The starting design is an antibody Fv that finds no well-defined position on its target, leucyl/phenylalanyl-tRNA--protein transferase (aat) from Deinococcus radiodurans. All structures and binding effects here are model predictions, and experiments might disagree.

Target: MLAHMPAARTFLQHPDPLTREIAEGYAGGSFLMDNGDGLRWYGVPGRALVPLTEDAGLHVARRMRRELKHFRPSVDLAFDEVIAGCRGHLPGSPERDGEWISDELVEIYQHLHTTGLAHSFEVWQGDELAGGVLGLALGGAFIAESKFHRLTNGSKAALIHLAEHLDRQGFALLDAQIQNPHLATLGVYEVTDKEYRRLLRRALALDVEL

Starting design: VH: QVQLQESGPGLVKPSQTLSLTCSFSGFSLSTSGVGVGWIRQPSGKGLEWLAHIYWDDDKSYNPSLKSRLTISKDTSKNQVSLKITSVTAADTAVYFCARDEYSSFRGWYEFDYWGQGTLVTVSS VL: DIQMTQSTSSLSASVGDRVTITCRASQDISNYLSWYQQKPGKAVKLLIYAASTLQSGVPSRFSGSGSGTDYTLTISSLQQEDFATYFCQQYYSYPYTFGQGTKLEIK

Predicted complex (target, then binder):
């Protein structure tokens, strides 16, 4: 039943059963967590989306726009460090982030990285990793699983640079999953789960690469 | 162990500036996703949120009080401060600081640890 | 501002009772709702966040439910230590706002 998602077909028909199973769950609008009783699939009634451009609603203050020039973006240069940062294993990481990213889930992300589904997006100041985003790229959708920073503004810079990179690459959807007041200041907005699944299906039809 | 402790003057005269300090341990405001907020409770009344400050120096204020509030942090001292200018009897309350935390995956973990509160009385 | 209403200010119950406490938001808050327990002279305790997620260390007799504008806190079998004041709070948008509280008293 994959004929109407041709751009995501690489992962939905992947020979590796785990990659295929994970891709199917995310393509259906769910996400994976381990809250201490094993890996489970979750959904939320309201899904938080990041506008990819200022015309679409991304808000970047002028001071932040100038600071962005001090953060150099990259893709997939420090995948294991980004996971460690998201788990709270690097200085500056939130104390509770590591609880849902179990050792088993780390192994899954590492595996999905080798098959091309999981990615890291990094921002640097000089040689220092200033922040990053861990996520999945599935067709024209990027599903952000977690983010962290080590330096001031690193997390915000990572998200803004990611949005602009995704726009340049022709993506349609940057999914931040759960809304909060900090994300709202960047113009992040919620859609219903029904609307999210509709937008996701269209994004999955796009043939773009991170 | 996460702990927060409020300190303040106890008694403040009307029209003066109220200064409050939250000293905390067991976490740092250098940690991504971490914030500290201030909440107050007048005697026998409900809770009123005042302000937040986050690890990245992002600040938010209750709009009804914004012109009188200033929140700041000293990350190296594990302290957050709140100033309230031009106080009146309406500012008499127990003042709490509390930690919140967010993850890009789970959103905000609301005020998960609170201090015990400090009473501030505004009286001439 | 989003108003949070706890229509019951005081509720009497006995140990072992099932108790529900309700909270209504003035607009849809998409499950960005927390429940707190307050006892005199004690630090406030977070019980539930995201409308239904139990905070670590909170007994399983506590549960949260609801969606949109209507939310409930349930204590399935009331214990002596559960007599306290309970507040809901929305964190959907600033300013964060709290319900007026429901005091749970011994019958």
């Amino acid at each position: 039943m994959l004929a109407h998602m041709p751009a995501a077909r690489t992962f939905l028909q992947h020979p590796d059963p785990l990659t295929r199973e994970i891709a199917e769950g995310y393509a259906g609008g769910s996400f994976l967590m381990d809250n201490g009783d094993g890996l489970r699939w979750y959904g939320v009634p309201g899904r938080a989306l990041v506008p990819l451009t200022e015309d679409a609603g991304l808000h970047v203050a002028r001071r932040m726009r100038r600071e962005l020039k001090h953060f150099r973006p990259s893709v997939d240069l420090a995948f294991d460090e980004v996971i460690a940062g998201c788990r709270g294993h690097l200085p500056g990481s939130p104390e509770r982030d590591g609880e849902w990213i179990s050792d088993e889930l780390v192994e899954i992300y590492q595996h999905l990285h080798t098959t091309g589904l999981a990615h890291s997006f990094e921002v640097w100041q000089g040689d220092e990793l200033a922040g990053g985003v861990l996520g999945l790229a599935l067709g024209g959708a990027f599903i952000a699983e977690s983010k962290f920073h080590r330096l001031t503004n690193g997390s915000k810079a990572a998200l803004i640079h990611l949005a602009e990179h995704l726009d340049r690459q022709g993506f349609a959807l940057l999914d931040a999953q759960i809304q909060n007041p900090h994300l709202a200041t960047l113009g992040v907005y919620e859609v219903t789960d029904k609307e999210y699944r509709r937008l996701l299906r269209r994004a999955l039809a796009l043939d773009v690469e991170l | 162990q996460v702990q927060l402790q409020e300190s303040g003057p106890g008694l403040v005269k009307p029209s003066q500036t109220l200064s409050l300090t939250c000293s905390f341990s067991g976490f740092s405001l250098s940690t991504s996703g971490v914030g500290v907020g201030w909440i107050r409770q007048p005697s026998g009344k409900g809770l009123e949120w005042l302000a937040h400050i986050y690890w990245d120096d992002d600040k938010s204020y209750n709009p009804s009080l914004k012109s009188r509030l200033t929140i700041s942090k000293d990350t190296s001292k594990n302290q957050v401060s709140l100033k309230i200018t031009s106080v009146t009897a309406a500012d008499t309350a127990v003042y709490f600081c509390a930690r919140d935390e967010y993850s890009s995956f789970r959103g905000w973990y609301e005020f998960d640890y609170w201090g015990q509160g400090t009473l501030v009385t505004v009286s001439s | 501002d989003i108003q949070m209403t706890q229509s019951t200010s005081s509720l009497s119950a006995s140990v072992g009772d099932r108790v529900t406490i309700t909270c209504r938001a003035s607009q849809d808050i998409s499950n960005y709702l927390s429940w707190y327990q307050q006892k005199p002279g004690k630090a406030v305790k977070l019980l539930i966040y995201a409308a239904s997620t139990l905070q670590s260390g909170v007994p399983s007799r506590f549960s949260g439910s609801g969606s949109g504008t209507d939310y409930t806190l349930t204590i399935s079998s009331l214990q002596q230590e559960d007599f306290a004041t309970y507040f809901c709070q929305q964190y959907y948008s600033y300013p964060y706002t709290f319900g007026q509280g429901t005091k749970l008293e011994i019958k």

Numbering runs sequentially along each chain, without an antibody scheme. Each variant is built on the best design so far, called the template.

## Variant 1

Heavy-chain D58E + light-chain S93K alters CDR-H2 and CDR-L3, where neither original residue has reliable contacts. Modeling suggests that the Fv remains an equally poor binder. It still has no settled placement to interpret, so the starting design stays the template.

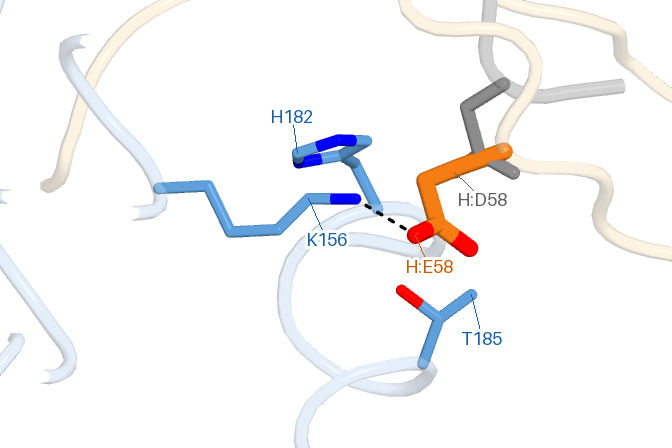
Heavy-chain D58E near target K156, H182 and T185, with the old side chain gray, the new one orange and target residues blue. In every panel, a dashed line is a polar contact in that particular model; the discussion ignores those that don't recur across predictions.

## Variant 2

Heavy-chain S32E + S103Y + S104D replaces serines in CDR-H1 and CDR-H3, again without assignable contacts. Introducing these raises predicted affinity greatly, and this becomes the template.

The Fv now docks. Heavy-chain E32 hydrogen-bonds to the backbone of target N153, G154 and S155, at the start of a helix, where exposed amides generally suit a carboxylate. Heavy-chain Y103 rests against target R96, while heavy-chain D104 forms a salt bridge with that arginine and hydrogen-bonds to target W100, S146 and the K147 backbone. Both acids look like anchors, though their contributions aren't separated here.

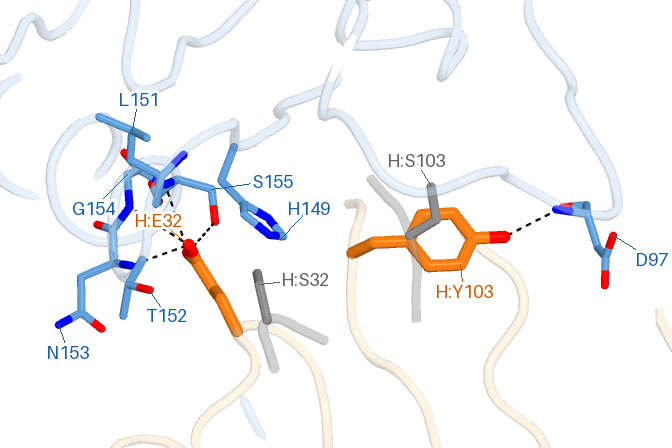
Heavy-chain S32E + S103Y near target D97, H149 and N153 to S155, with the old binder laid onto the new pose.

## Variant 3

Heavy-chain E32Y replaces the glutamate that caps that helix and lies against target H149 and N153. The mutation should make binding much weaker, and it is dropped. The Fv no longer docks convincingly, probably because a bulky, neutral ring cannot reproduce the carboxylate's backbone hydrogen bonds.

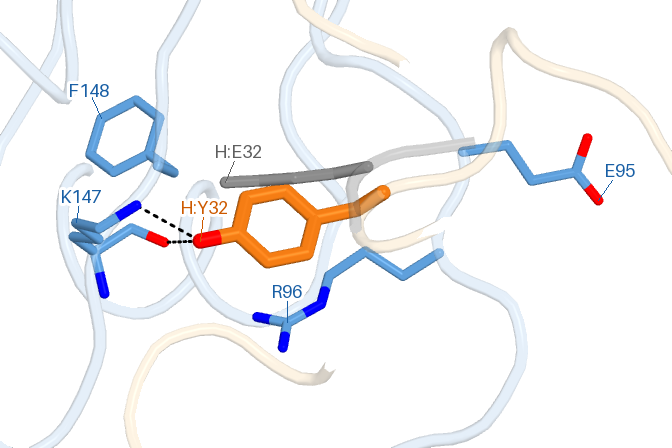
Heavy-chain E32Y with target E95, R96, K147 and F148, the old binder overlaid on the new pose.

## Variant 4

Next comes heavy-chain D58E + light-chain T53K + S93K. The aspartate pairs with target K156 and hydrogen-bonds to T185, the threonine has no stable partner, and the serine grazes target E190. In the model, the binder gains a great deal of affinity, and all three mutations carry forward.

Heavy-chain E58 reaches target H59 with a hydrogen bond while staying against T185. Light-chain K53 brushes target N35, D97 and W100, and light-chain K93 stays at the edge of target E190. Longer reach and lysines near acids may both help. Two of these mutations made no difference in variant 1, perhaps because they need an already docked Fv.

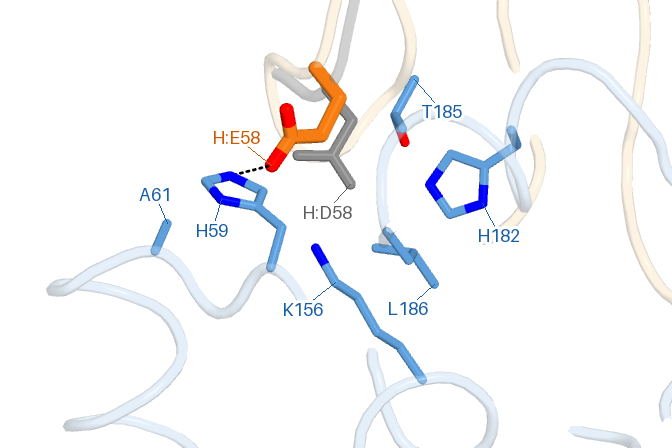
Heavy-chain D58E among target H59, K156, H182 and T185.

## Variant 5

This one combines heavy-chain Y102E + W108Y with light-chain D28G + A50K + Y94W. The three original aromatics lie along target N180 to H182, the aspartate skims target P45, and the alanine has no partner. Introducing the set lowers predicted affinity slightly, so the template stands.

Heavy-chain E102 hydrogen-bonds to the target H182 backbone, and heavy-chain Y108 stays on target N180. Light-chain K50 bonds to target N35, and light-chain W94 covers target Q179 and P181. Lost aromatic surface in CDR-H3 may outweigh these additions, but no single cause is isolated.

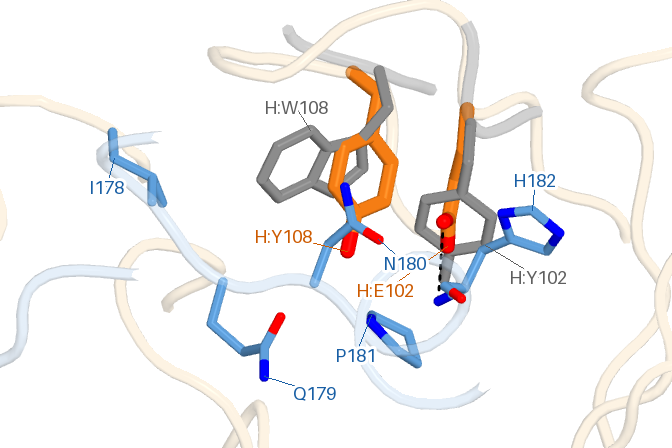
Heavy-chain Y102E + W108Y beside target I178 to H182.

## Variant 6

Heavy-chain H52Y changes a CDR-H2 residue with no lasting target contact. Binding should be about the same, and the template is kept. The tyrosine doesn't engage the target either, which likely explains the result.

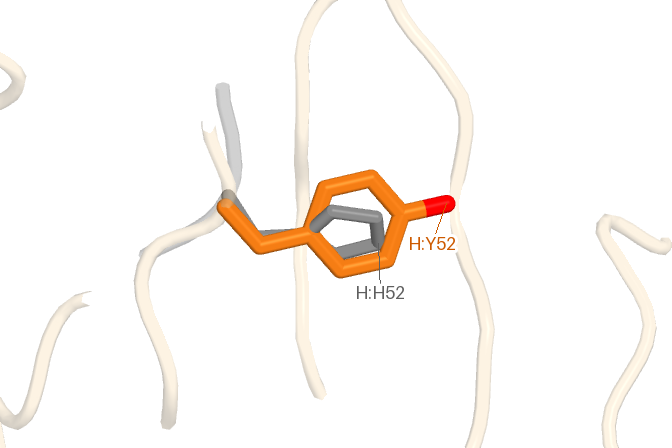
Heavy-chain H52Y, with no target residue close enough to draw.

## Variant 7

Light-chain A50K + Y94W changes the unengaged CDR-L2 alanine and the CDR-L3 tyrosine lying on target P181. Modeling suggests that affinity is roughly retained, and the pair is set aside.

Light-chain W94 adds a hydrogen bond to the target P181 backbone, while the lysine only brushes target N35. Heavy-chain Y103 and D104 lose contacts with target D97 and W100 respectively, possibly cancelling any gain.

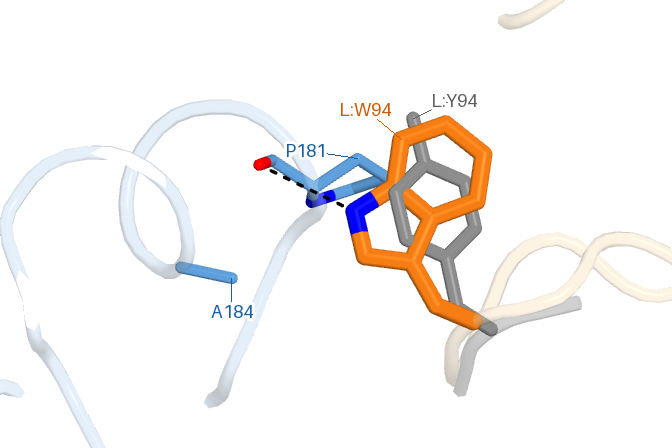
Light-chain Y94W beside target P181 and A184.

## Variant 8

Here heavy-chain H52Y + D56E + Y102E joins light-chain D28G + Y94W. Heavy-chain D56 engages target K156 and H182, both original tyrosines touch target P181, and the other two residues contribute little contact. Introducing all five keeps predicted affinity about level, leaving the template unchanged.

Heavy-chain E56 preserves the salt bridge to target K156, and heavy-chain E102 hydrogen-bonds to target N180. Heavy-chain Y52 and light-chain W94 both meet target P181. Meanwhile heavy-chain Y103 leaves target R96 and D97 for other partners, so this may be an even trade.

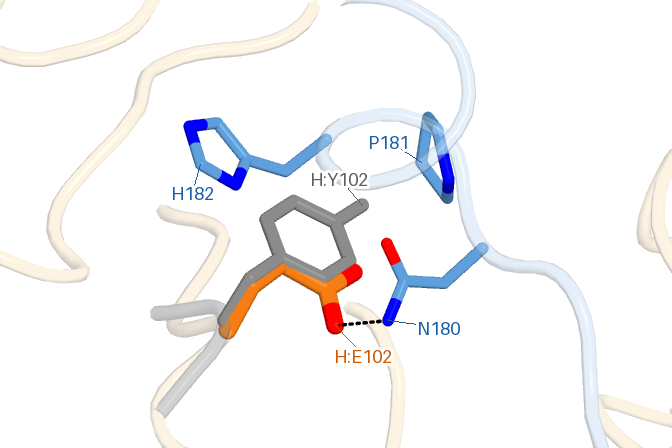
Heavy-chain Y102E next to target N180, P181 and H182.

## Variant 9

The mutations are heavy-chain H52Y + E101L + Y102E and light-chain A50K + Y94W. The newly tested residue, heavy-chain E101, sits marginally against target E95, and the others start as before. The combination should make binding tighter, and it becomes the template.

Heavy-chain Y52 and light-chain W94 contact target P181, heavy-chain E102 hydrogen-bonds to target N180, and light-chain K50 bonds to target N35. Heavy-chain L101 has no persistent contact. Removing an acid near target E95 may relieve repulsion, but E101L is never tested alone, so the credit belongs to the set.

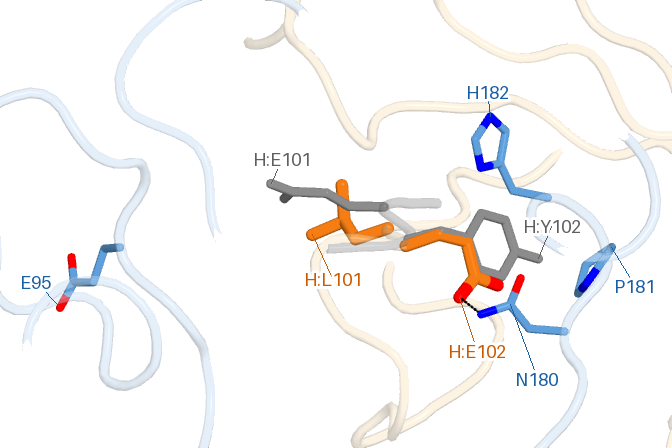
Heavy-chain Y102E + E101L with target E95 and N180 to H182.

## Variant 10

Heavy-chain Y109P removes a CDR-H3 tyrosine that leans on target D97 and hydrogen-bonds to it. The model has the binder gaining affinity, and the proline is carried forward.

The proline makes no stable target contact. Elsewhere, heavy-chain R106 gains contact with target Q177, light-chain Y92 with target I178, and light-chain K93 with target P45. Proline restricts the backbone, so it may favor a loop shape that seats the other residues better.

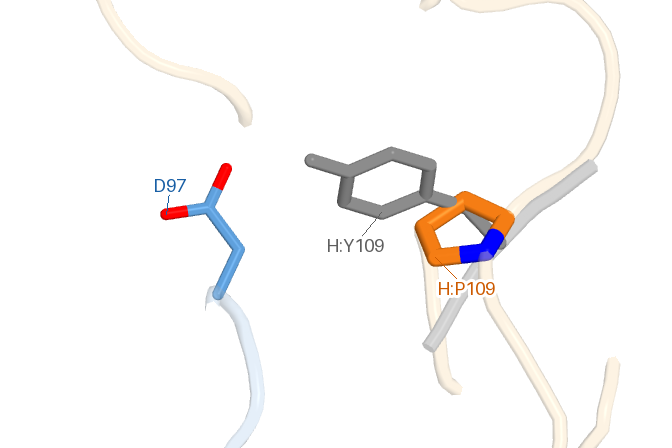
Heavy-chain Y109P near target D97.

## Variant 11

Now take heavy-chain E58D + light-chain D28G + Y96R. The glutamate engages target H59, K156 and T185, and the light-chain aspartate is free. The tyrosine lies on target N180 and P181, hydrogen-bonding to the Q179 backbone. Introducing these lowers predicted affinity, and none is kept.

Heavy-chain D58 holds target K156 and T185 but misses H59, while light-chain R96 only skims the tyrosine's former partners. Either the shorter acid or the missing ring could be responsible.

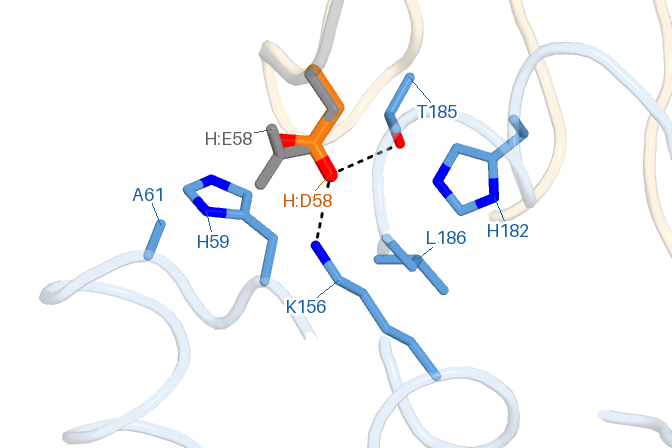
Heavy-chain E58D among target H59, K156, H182 and T185.

## Variant 12

Heavy-chain K59N changes a lysine in glancing contact with target T185. Binding should be essentially no different, so the template stays. The asparagine is just as peripheral, and a new salt bridge between heavy-chain D57 and target R63 brings no evident benefit.

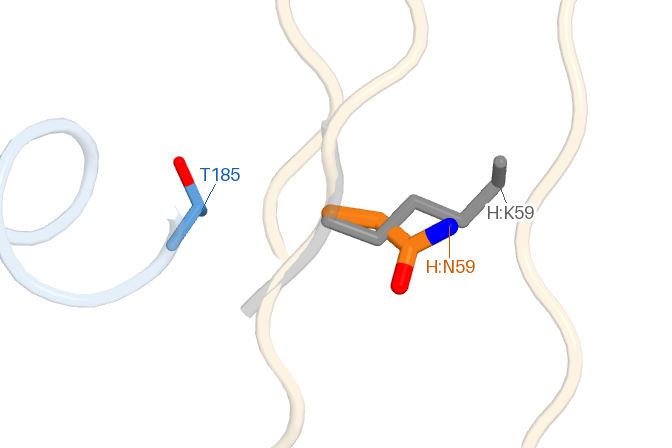
Heavy-chain K59N beside target T185.

## Variant 13

In heavy-chain E110D + light-chain D28G + K50R, the original glutamate grazes target P181, the aspartate is unengaged, and the lysine hydrogen-bonds to target N35. Modeling suggests that the binder holds about the same affinity, and the template is retained.

Light-chain R50 keeps the bond to target N35 and adds packing, while the other new residues make no stable contact. Either positive side chain seems able to do this job.

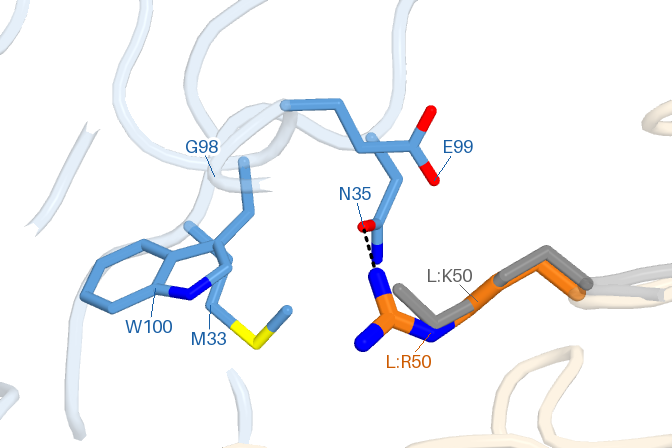
Light-chain K50R near target M33, N35 and G98 to W100.

## Variant 14

Heavy-chain D100Y + E110D + light-chain D28G changes two CDR-H3 acids at the fringe of target P181, plus the free light-chain aspartate. Introducing them lowers predicted affinity slightly, so they are left out.

Heavy-chain Y100 hydrogen-bonds to target N180 and presses on P181, but heavy-chain D56 loses packing with target K156 and heavy-chain E58 loses its salt bridge there. Since the other two mutations were tolerated in variant 13, the larger ring may be nudging the interface out of place.

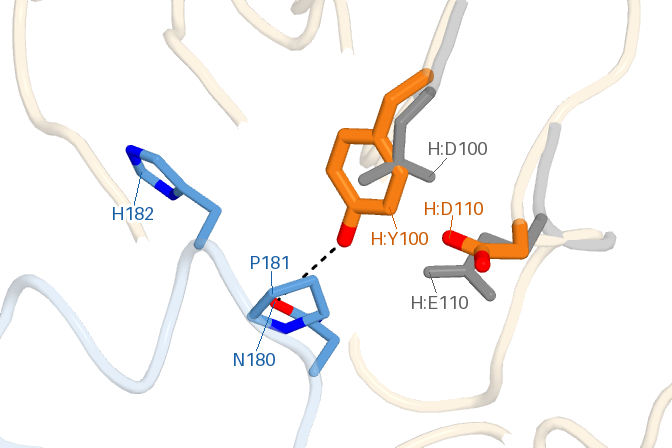
Heavy-chain D100Y + E110D by target N180, P181 and H182.

## Variant 15

Heavy-chain W108Y + light-chain D28G replaces a tryptophan now lying against target R96 and D97, along with the same free aspartate. The pair should make binding slightly weaker, and the template stands.

Heavy-chain Y108 hardly reaches those residues. The smaller ring is the likelier cause, since both variants containing W108Y slip slightly, whereas D28G also appears in neutral ones.

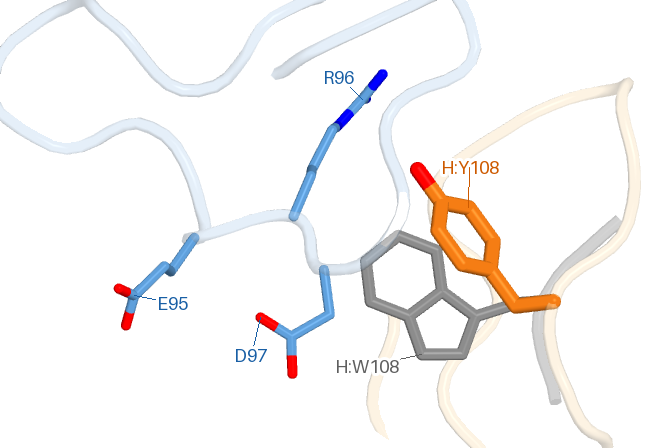
Heavy-chain W108Y beside target E95, R96 and D97.

## What the target wants

The best design is variant 10, predicted to bind far better than the start. It carries heavy-chain S32E + H52Y + D58E + E101L + Y102E + S103Y + S104D + Y109P and light-chain A50K + T53K + S93K + Y94W.

Final design: VH: QVQLQESGPGLVKPSQTLSLTCSFSGFSLSTEGVGVGWIRQPSGKGLEWLAYIYWDDEKSYNPSLKSRLTISKDTSKNQVSLKITSVTAADTAVYFCARDLEYDFRGWPEFDYWGQGTLVTVSS VL: DIQMTQSTSSLSASVGDRVTITCRASQDISNYLSWYQQKPGKAVKLLIYKASKLQSGVPSRFSGSGSGTDYTLTISSLQQEDFATYFCQQYYKWPYTFGQGTKLEIK

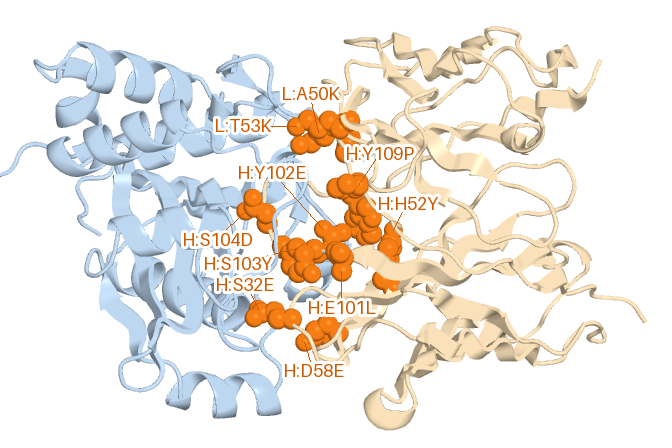
The whole final complex, with the target pale blue, the binder pale orange and side chains that differ from the start as orange spheres.

The predictions favor well-placed heavy-chain acids: E32 at the target's G154 to K156 helix start, D104 against target R96, and D56 and E58 around target K156. Heavy-chain F105 nestles among target A144, L159, A176 and L183, and heavy-chain R106 pairs with target E145, although neither binder position was varied.

Around target P181, they favor aromatics at heavy-chain 52 and 54 and light-chain 94 and 96. They also favor heavy-chain W108 against target R96 and D97, followed by proline at heavy-chain 109. Positive side chains at light-chain 50 and 53 suit the target N35 region, and light-chain K93 suits target E190, though that evidence comes from combinations.

The clearest thing to avoid is tyrosine in place of heavy-chain E32. More tentatively, the predictions disfavor shrinking heavy-chain W108, adding bulk at heavy-chain 100, and combining heavy-chain E58D with light-chain Y96R.